# An antibody Fv against NrdH-redoxin

A tryptophan near the C-terminus is the most distinctive residue of this site on NrdH-redoxin from Bacillaceae. Around it lie helices and loops that mix hydrophobic side chains with asparagines. All structures and binding effects here are computed estimates that only experiments could confirm.

Target: MKKEVIIYTTTLCSVCAMVKTFFTNLNIPFQEVNIDFNPLAMVKLVSKTFRLTVPQTNINGEWVFGFNPGLMLEKWNALIK

Starting Fv: VH: QVQLQQSDAELVKPGASVKISCKASGYTFTNYVMHWVKQKPEQGLEWIGYIFVATGFTKYNEKFKGKATLTADKSSSTAYMQLNSLTSEDSAVYFCKMNALDYWGQGTTLTVSS VL: DIVMTQSQKFMSTSLGNRVSVTCKASQNIQSFLAWFQQKPGQSPKTLIYSATSRHSGVPDRFTGSGSGTDFTLTINNVQSEDLAEYFCQQYYDQNFTFGGGTKLEIK

Computed backbone of the complex, before any changes:
């Protein structure tokens, strides 16, 4: 399985910007999904996590909420079978 | 222009500590991660760790935990690496490196001499 | 730890030739591999990231290839300024490890 990072964001989210900056500086590629203009993505996100706050980051199928670099790296480094 | 200017070469005795500096200019220091790398001629390059300057979050290579301590001073745009309990095995060239923009400092030669 | 092996420590070639520097990872690292060039007395310089992507300002005679465990840096039309040591580095597990290096000599 390939490593994957998806960051769910809104416009003008400073914590989201910090998460993106952290991954960029570590050369960890990510896809950004801005939910302000994507109601399908918003509904899918809430149906999976039951949370409306951002950032919510899916790392290799695991969720990390907010800016939590220790947990983000733990999930990034975890092997996927 | 982005520059990483490291402190001058050090000659120190075993058992001492040293603090190597890396002064950044030409970019917003707090927005980036600063890496540190050790180079020995016959053993090549080893990653020591990094600091995410905005938050002070650090990650270390396990081999260097207890040996190296990474800090940053936002007001002077300077990153620091302190090396403790020096031995001859710590004699090397040490680089700071800005990963996102991929700029390397010029290197700091550390010589630990008995 | 992920071990990066560069089996050739020294290589010698002539101007205009094509050379390939190899790097092998001890496990699948996908494409999370970078190549660095270090000229004598200088700091390292990034040539390639993501296994195949040239860094800004790097001549197109430098190409990276491979994925998984086997990676190659190819230098086409070797120039005199390519006299350097070449290192691979993985960033797959964020415990960055380097290959032992390959010194390129130019006859």
């Amino acid at each position: 399985m390939k490593k994957e990072v998806i960051i769910y964001t809104t416009t003008l989210c400073s914590v989201c910007a910090m998460v993106k900056t952290f991954f960029t500086n570590l050369n960890i590629p990510f896809q950004e999904v801005n939910i302000d203009f994507n109601p399908l993505a918003m509904v899918k996100l809430v149906s999976k996590t039951f949370r409306l706050t951002v950032p919510q980051t899916n790392i290799n199928g695991e969720w990390v909420f907010g800016f939590n670099p220790g947990l983000m790296l733990e999930k990034w480094n975890a092997l996927i079978k | 222009q982005v520059q990483l200017q490291q402190s001058d070469a050090e000659l120190v005795k075993p058992g001492a500590s040293v603090k190597i500096s890396c002064k950044a200019s030409g970019y917003t220091f707090t927005n980036y991660v600063m890496h540190w790398v050790k180079q020995k001629p016959e053993q090549g390059l080893e990653w020591i760790g990094y600091i995410f300057v905005a938050t002070g979050f650090t990650k270390y290579n396990e081999k260097f935990k207890g040996k190296a301590t990474l800090t940053a001073d936002k007001s002077s745009s300077t990153a620091y690496m302190q090396l403790n309990s020096l031995t001859s095995e710590d004699s090397a060239v040490y680089f700071c490196k800005m990963n996102a923009l991929d700029y390397w400092g010029q290197g700091t030669t550390l010589t630990v001499s008995s | 730890d992920i071990v990066m092996t560069q089996s050739q420590k020294f290589m010698s070639t002539s101007l205009g030739n094509r050379v390939s520097v190899t790097c092998k990872a001890s496990q699948n690292i996908q494409s999370f591999l970078a190549w660095f060039q270090q000229k004598p007395g200088q700091s390292p310089k990034t040539l390639i990231y993501s296994a195949t992507s040239r860094h800004s300002g790097v001549p197109d005679r430098f190409t990276g290839s491979g994925s998984g465990t086997d990676f190659t840096l190819t230098i086409n039309n070797v120039q005199s300024e390519d006299l350097a040591e070449y290192f691979c580095q993985q960033y797959y597990d964020q415990n960055f490890t380097f290959g032992g290096g390959t010194k390129l000599e130019i006859k």

Binder residues carry HC (heavy chain) or LC (light chain), numbered sequentially along each chain. Unprefixed residues are the target's. Each mutant is built on and compared with the baseline, the best design so far.

## CDR-H3 and the light-chain loops

The first mutant is HC Asn99Gly + LC Tyr92Phe + LC Asp93Pro. HC Asn99 hydrogen-bonds to the Asn25 backbone, LC Tyr92 lies against Lys3, and the backbones of LC Tyr92 and LC Asp93 bond to Trp76 and Asn77, respectively. Predicted binding stays put, as does the baseline. Those three hydrogen bonds disappear, but LC Phe92 and LC Pro93 spread over Trp76, Asn77, Leu79 and Ile80. This packing, with new backbone bonds elsewhere, may compensate.

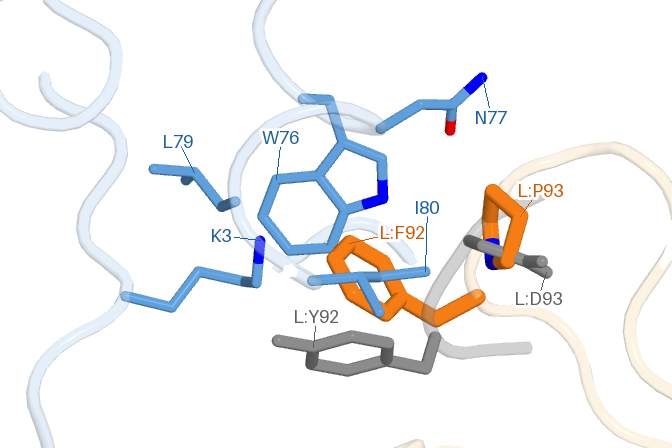
LC Tyr92Phe + LC Asp93Pro near Lys3, Trp76, Asn77 and Ile80, with old side chains gray, new ones orange and target residues blue. Only one of the repeated predictions is pictured each time, with dashes for its possible hydrogen bonds; the discussion ignores those that don't recur across predictions.

HC Tyr32Ile + HC Asn99Pro alters a residue that grazes Asn25 and another that bonds to its backbone. Were the binder to take on this pair, the predicted result would be a large loss of binding. No reliable complex emerges. Proline may distort CDR-H3, though the isoleucine could also be responsible.

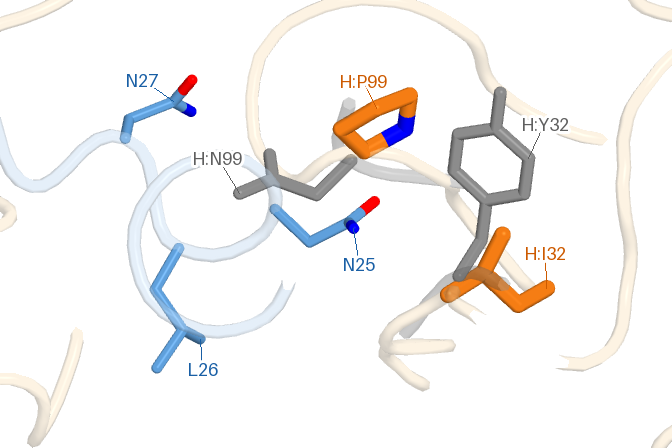
HC Asn99Pro + HC Tyr32Ile beside Asn25, Leu26 and Asn27.

Next comes HC Asn99Arg + LC Thr52Ser + LC Gln94Thr. HC Asn99 bonds to Asn25, LC Thr52 has no lasting contact, and LC Gln94 bonds to the Leu26 backbone while touching Ile28. Predicted affinity is retained, and the baseline stands. HC Arg99 rests on Asn27, while LC Thr94 meets Leu73 and bonds to Asn77 through backbone and side chain. The exchange of polar partners appears roughly even.

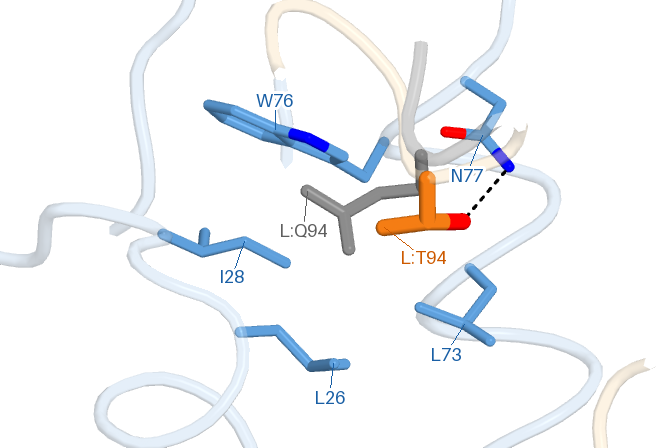
LC Gln94Thr among Leu26, Ile28, Leu73 and Asn77.

## CDR-H2 and the face around Phe22

HC Phe52Thr + LC Phe32Leu replaces two rings: HC Phe52 covers Met18, Thr21, Phe22 and Phe67, and LC Phe32 covers Pro29 and Trp76. Predicted binding drops steeply, and the binder's placement becomes uncertain. Smaller side chains probably leave these broad surfaces poorly covered.

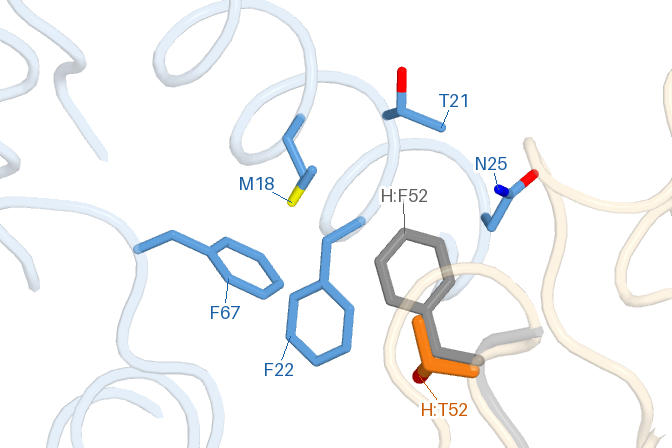
HC Phe52Thr overlaid on the baseline pose, near Met18, Thr21, Phe22 and Phe67.

HC Phe52Ile + LC Tyr91Glu + LC Asp93Tyr changes the same heavy-chain ring, along with LC Tyr91 against Asn27 and LC Asp93 at Asn77. With these mutations, the binder would be expected to bind far more weakly. There is no dependable pose to inspect. Isoleucine is hydrophobic but may be a poor substitute for a flat ring, and the light-chain changes could contribute too.

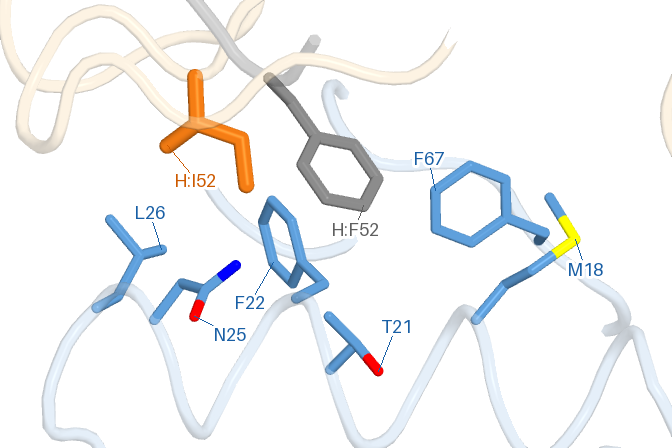
HC Phe52Ile facing Met18, Thr21, Phe22 and Phe67.

In HC Phe57Gly + LC Tyr91Arg + LC Tyr92His, the original HC Phe57 spans Phe22, Pro69, Gly70 and Leu73, while the tyrosines contact Asn27, Lys3 and Trp76. Computed affinity falls far below the baseline. The complex is again unresolved. Gly70 has no side chain, so a ring can lie close to the helix there, and removing it plausibly leaves a gap. The three effects cannot be separated.

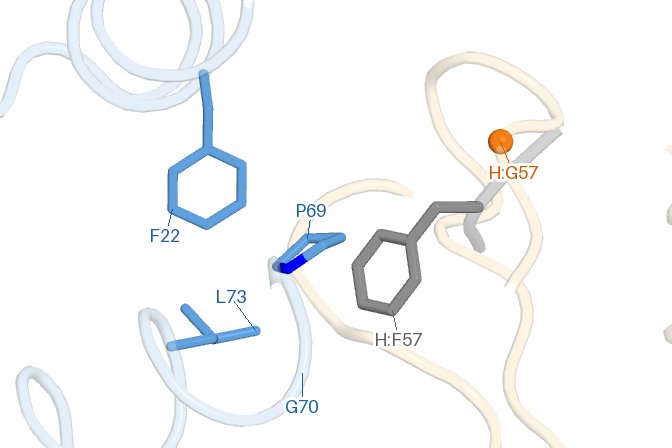
HC Phe57Gly near Phe22, Pro69, Gly70 and Leu73.

HC Tyr50Phe + LC Thr52Ser + LC Phe96Tyr involves one residue resting on Leu26, HC Tyr50, and two without stable contacts. Predicted binding goes up, and this mutant becomes the baseline. HC Phe50 reaches Phe22 as well as Leu26, LC Tyr96 brushes Leu26, and the HC Val33 backbone gains a bond to Asn25. Shedding a hydroxyl may help the ring settle among nonpolar residues, although that mutation is not tested alone.

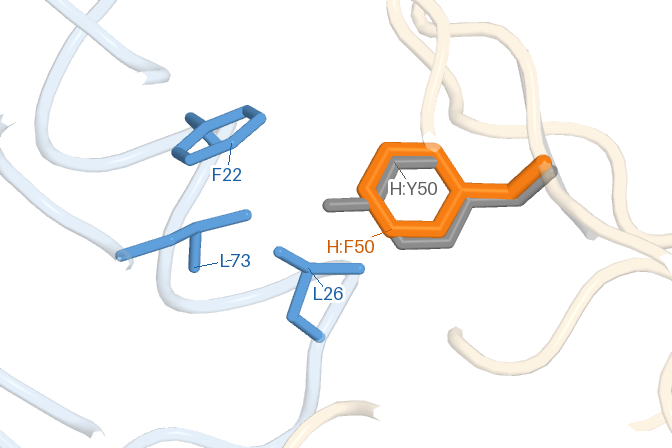
HC Tyr50Phe beside Phe22, Leu26 and Leu73.

## The flanks at Phe67 and Trp76

HC Thr55Val + LC Tyr92Leu acts on both flanks. HC Thr55 touches Met18 and Phe67, and LC Tyr92 now both leans on Lys3 and bonds to it through its backbone. Adopting the pair would improve predicted binding, so both are carried forward. HC Val55 keeps the same neighbors, with a methyl replacing the hydroxyl, which likely suits these greasy side chains. LC Leu92 stays against Lys3, and its backbone bond moves to Trp76. Either change could supply the gain.

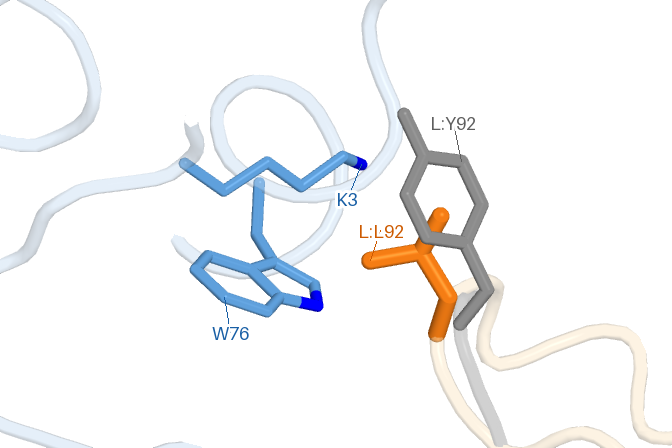
LC Tyr92Leu with Lys3 and Trp76.

HC Val55Arg + LC Phe32Leu + LC Asp93Ser changes the contacts with Met18 and Phe67, the ring on Pro29 and Trp76, and a glancing touch on Asn77. Modelled affinity is greatly diminished against the baseline. HC Arg55 loses Met18, LC Leu32 loses Trp76, and LC Ser93 only skims Asn77 and Ile80. Thinner hydrophobic coverage on both flanks is the likely cause.

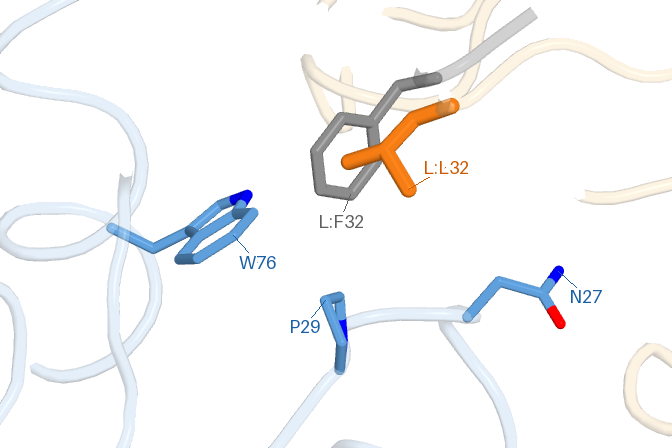
LC Phe32Leu near Asn27, Pro29 and Trp76.

## Around Leu73 and Asn25

HC Phe50Tyr + LC Gln94Ile restores a hydroxyl to the ring that now contacts Phe22, Leu26 and Leu73. It also replaces a glutamine that touches Leu73 and bonds to Trp76 and Asn77. Predicted binding goes down sharply. HC Tyr50 keeps only Leu26, LC Ile94 keeps the backbone bond to Asn77 but cannot bond through its side chain, and HC Val33 loses its bond to Asn25. Both mutations may place the wrong polarity in their surroundings.

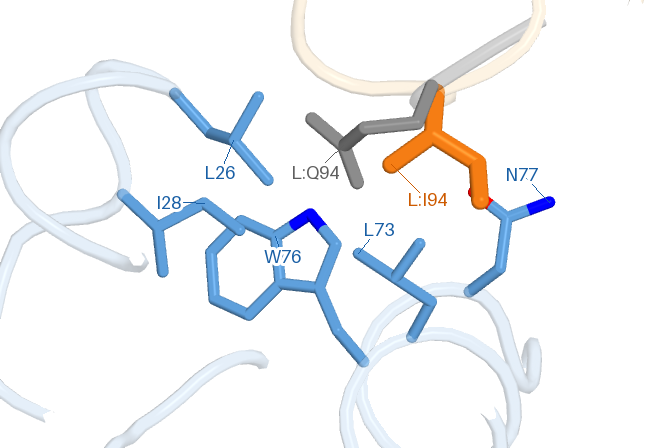
LC Gln94Ile near Leu73, Trp76 and Asn77.

HC Phe57Ser + LC Leu92Gln puts polar groups in place of the ring over Phe22, Pro69, Gly70 and Leu73 and the leucine at Lys3 and Trp76. The expected result would be a major loss of binding. No trustworthy pose is found. Like the earlier glycine, serine probably covers too little of the patch, though both mutants also make LC position 92 more polar.

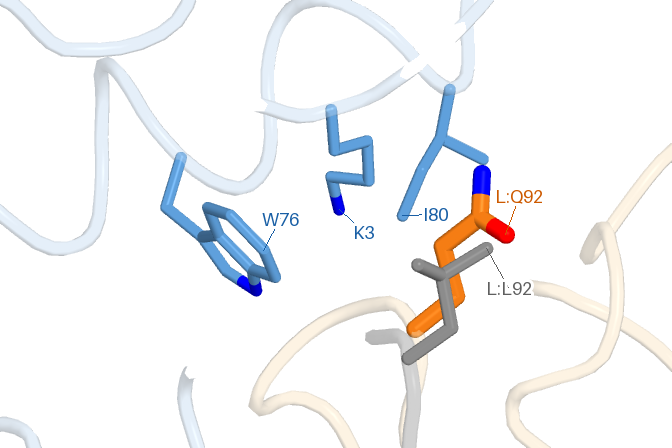
LC Leu92Gln near Lys3, Trp76 and Ile80.

HC Asn99Arg + LC Gln94Thr returns on the current baseline, where HC Asn99 only skims Asn25 and Asn27, and LC Gln94 contacts Leu73, Trp76 and Asn77. Predicted affinity improves, making this the new baseline. HC Arg99 lies against Asn25, and LC Thr94 bonds to Asn77 through both backbone and side chain. The pair makes little difference in the earlier mutant, so its value seems to depend on context. Here, perhaps, HC Asn99 has no hydrogen bond left to lose.

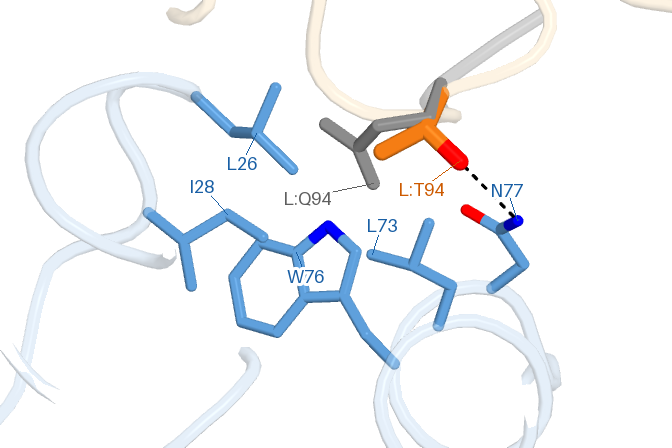
LC Gln94Thr beside Leu73, Trp76 and Asn77.

HC Val33Tyr + HC Arg99Met changes two residues that press on Asn25. HC Val33 also bonds to it through its backbone and touches Leu26. Computed binding drops heavily. HC Tyr33 reaches Phe22 but loses the bond, and HC Met99 makes only faint contact. HC Phe50 leaves Phe22 and Leu73, and HC Phe52 leaves Met18, suggesting that the bulky tyrosine crowds its neighbors.

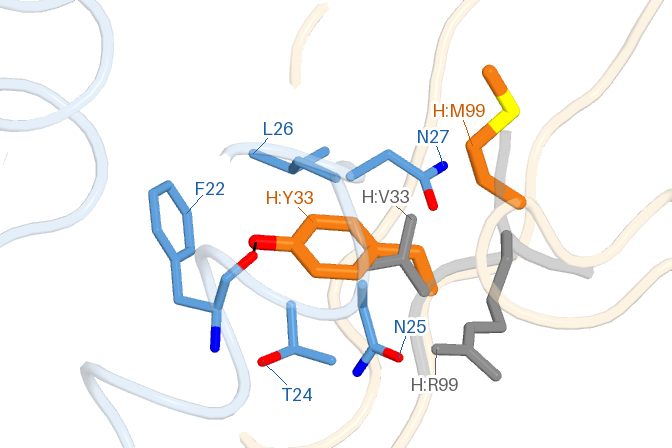
HC Val33Tyr + HC Arg99Met near Phe22, Asn25, Leu26 and Asn27.

## The rim of the site

HC Ala100Lys + LC His55Tyr + LC Leu92Tyr alters a light touch on Asn25 and Asn27, a position without lasting contact, and the leucine against Lys3 and Trp76. Taking these on would leave predicted binding about the same, so the baseline holds. HC Lys100 reaches Thr24 and Asn25, LC Tyr55 stays clear, and the LC Tyr92 backbone bonds to Lys3 and Trp76. HC Val55 loses Met18, which may offset the added contacts.

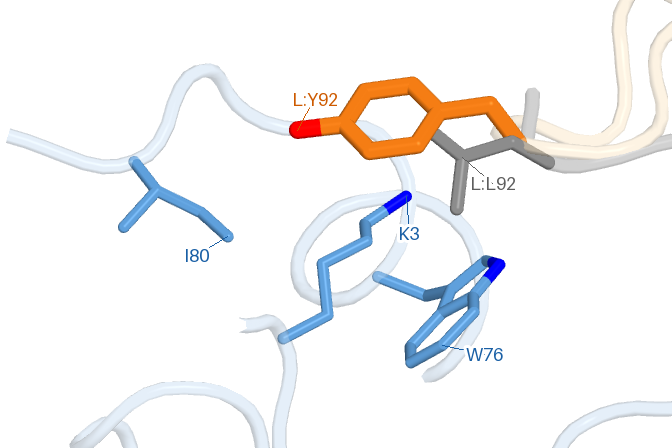
LC Leu92Tyr near Lys3, Trp76 and Ile80.

HC Phe57Tyr + LC Gln27Phe + LC Asn95Gln modifies the ring over Phe22, Pro69, Gly70 and Leu73, plus two residues that graze Leu79 and Asn77, respectively. Modelled affinity matches the baseline, which is kept. HC Tyr57 holds all its neighbors except Leu73, LC Phe27 brushes Ile80, and LC Gln95 has no steady partner. Keeping the ring probably preserves the packing that matters.

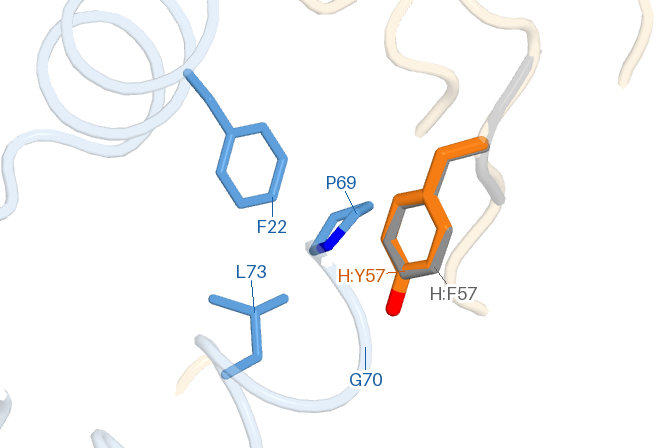
HC Phe57Tyr over Phe22, Pro69, Gly70 and Leu73.

## What the target wants

The best design carries HC Tyr50Phe + HC Thr55Val + HC Asn99Arg + LC Thr52Ser + LC Tyr92Leu + LC Gln94Thr + LC Phe96Tyr. It is predicted to bind far better than the start, with a confidently modelled interface.

Final Fv: VH: QVQLQQSDAELVKPGASVKISCKASGYTFTNYVMHWVKQKPEQGLEWIGFIFVAVGFTKYNEKFKGKATLTADKSSSTAYMQLNSLTSEDSAVYFCKMRALDYWGQGTTLTVSS VL: DIVMTQSQKFMSTSLGNRVSVTCKASQNIQSFLAWFQQKPGQSPKTLIYSASSRHSGVPDRFTGSGSGTDFTLTINNVQSEDLAEYFCQQYLDTNYTFGGGTKLEIK

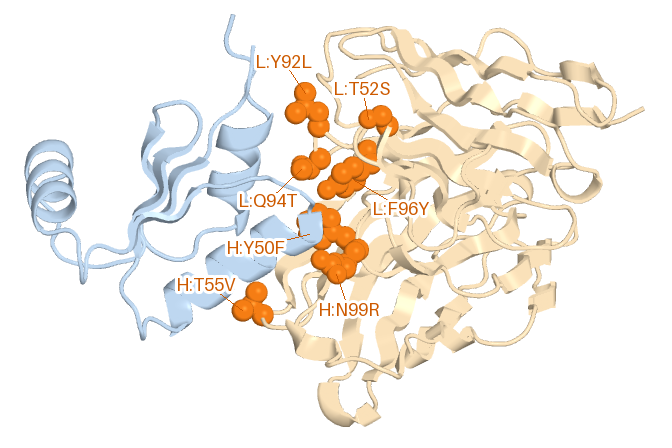
The final complex, with the target pale blue, the binder pale orange and side chains that differ from the start as orange spheres.

Because every mutant combines mutations, individual preferences are inferences. The predictions favor aromatic rings around Phe22: phenylalanine at HC 50 and HC 52, and phenylalanine or tyrosine at HC 57. Valine suits HC 55 beside Met18 and Phe67, and HC 33 beside Asn25 and Leu26. Near Trp76, they favor phenylalanine at LC 32 and leucine or an aromatic at LC 92. For the asparagines, they favor tyrosine at LC 91 against Asn27 and, on the improved background, arginine at HC 99 against Asn25 with threonine at LC 94 bonding to Asn77.

They disfavor shrinking the rings, adding bulk at HC 33, placing charge at HC 55 or LC 91, using proline at HC 99, and removing the polar group at LC 94.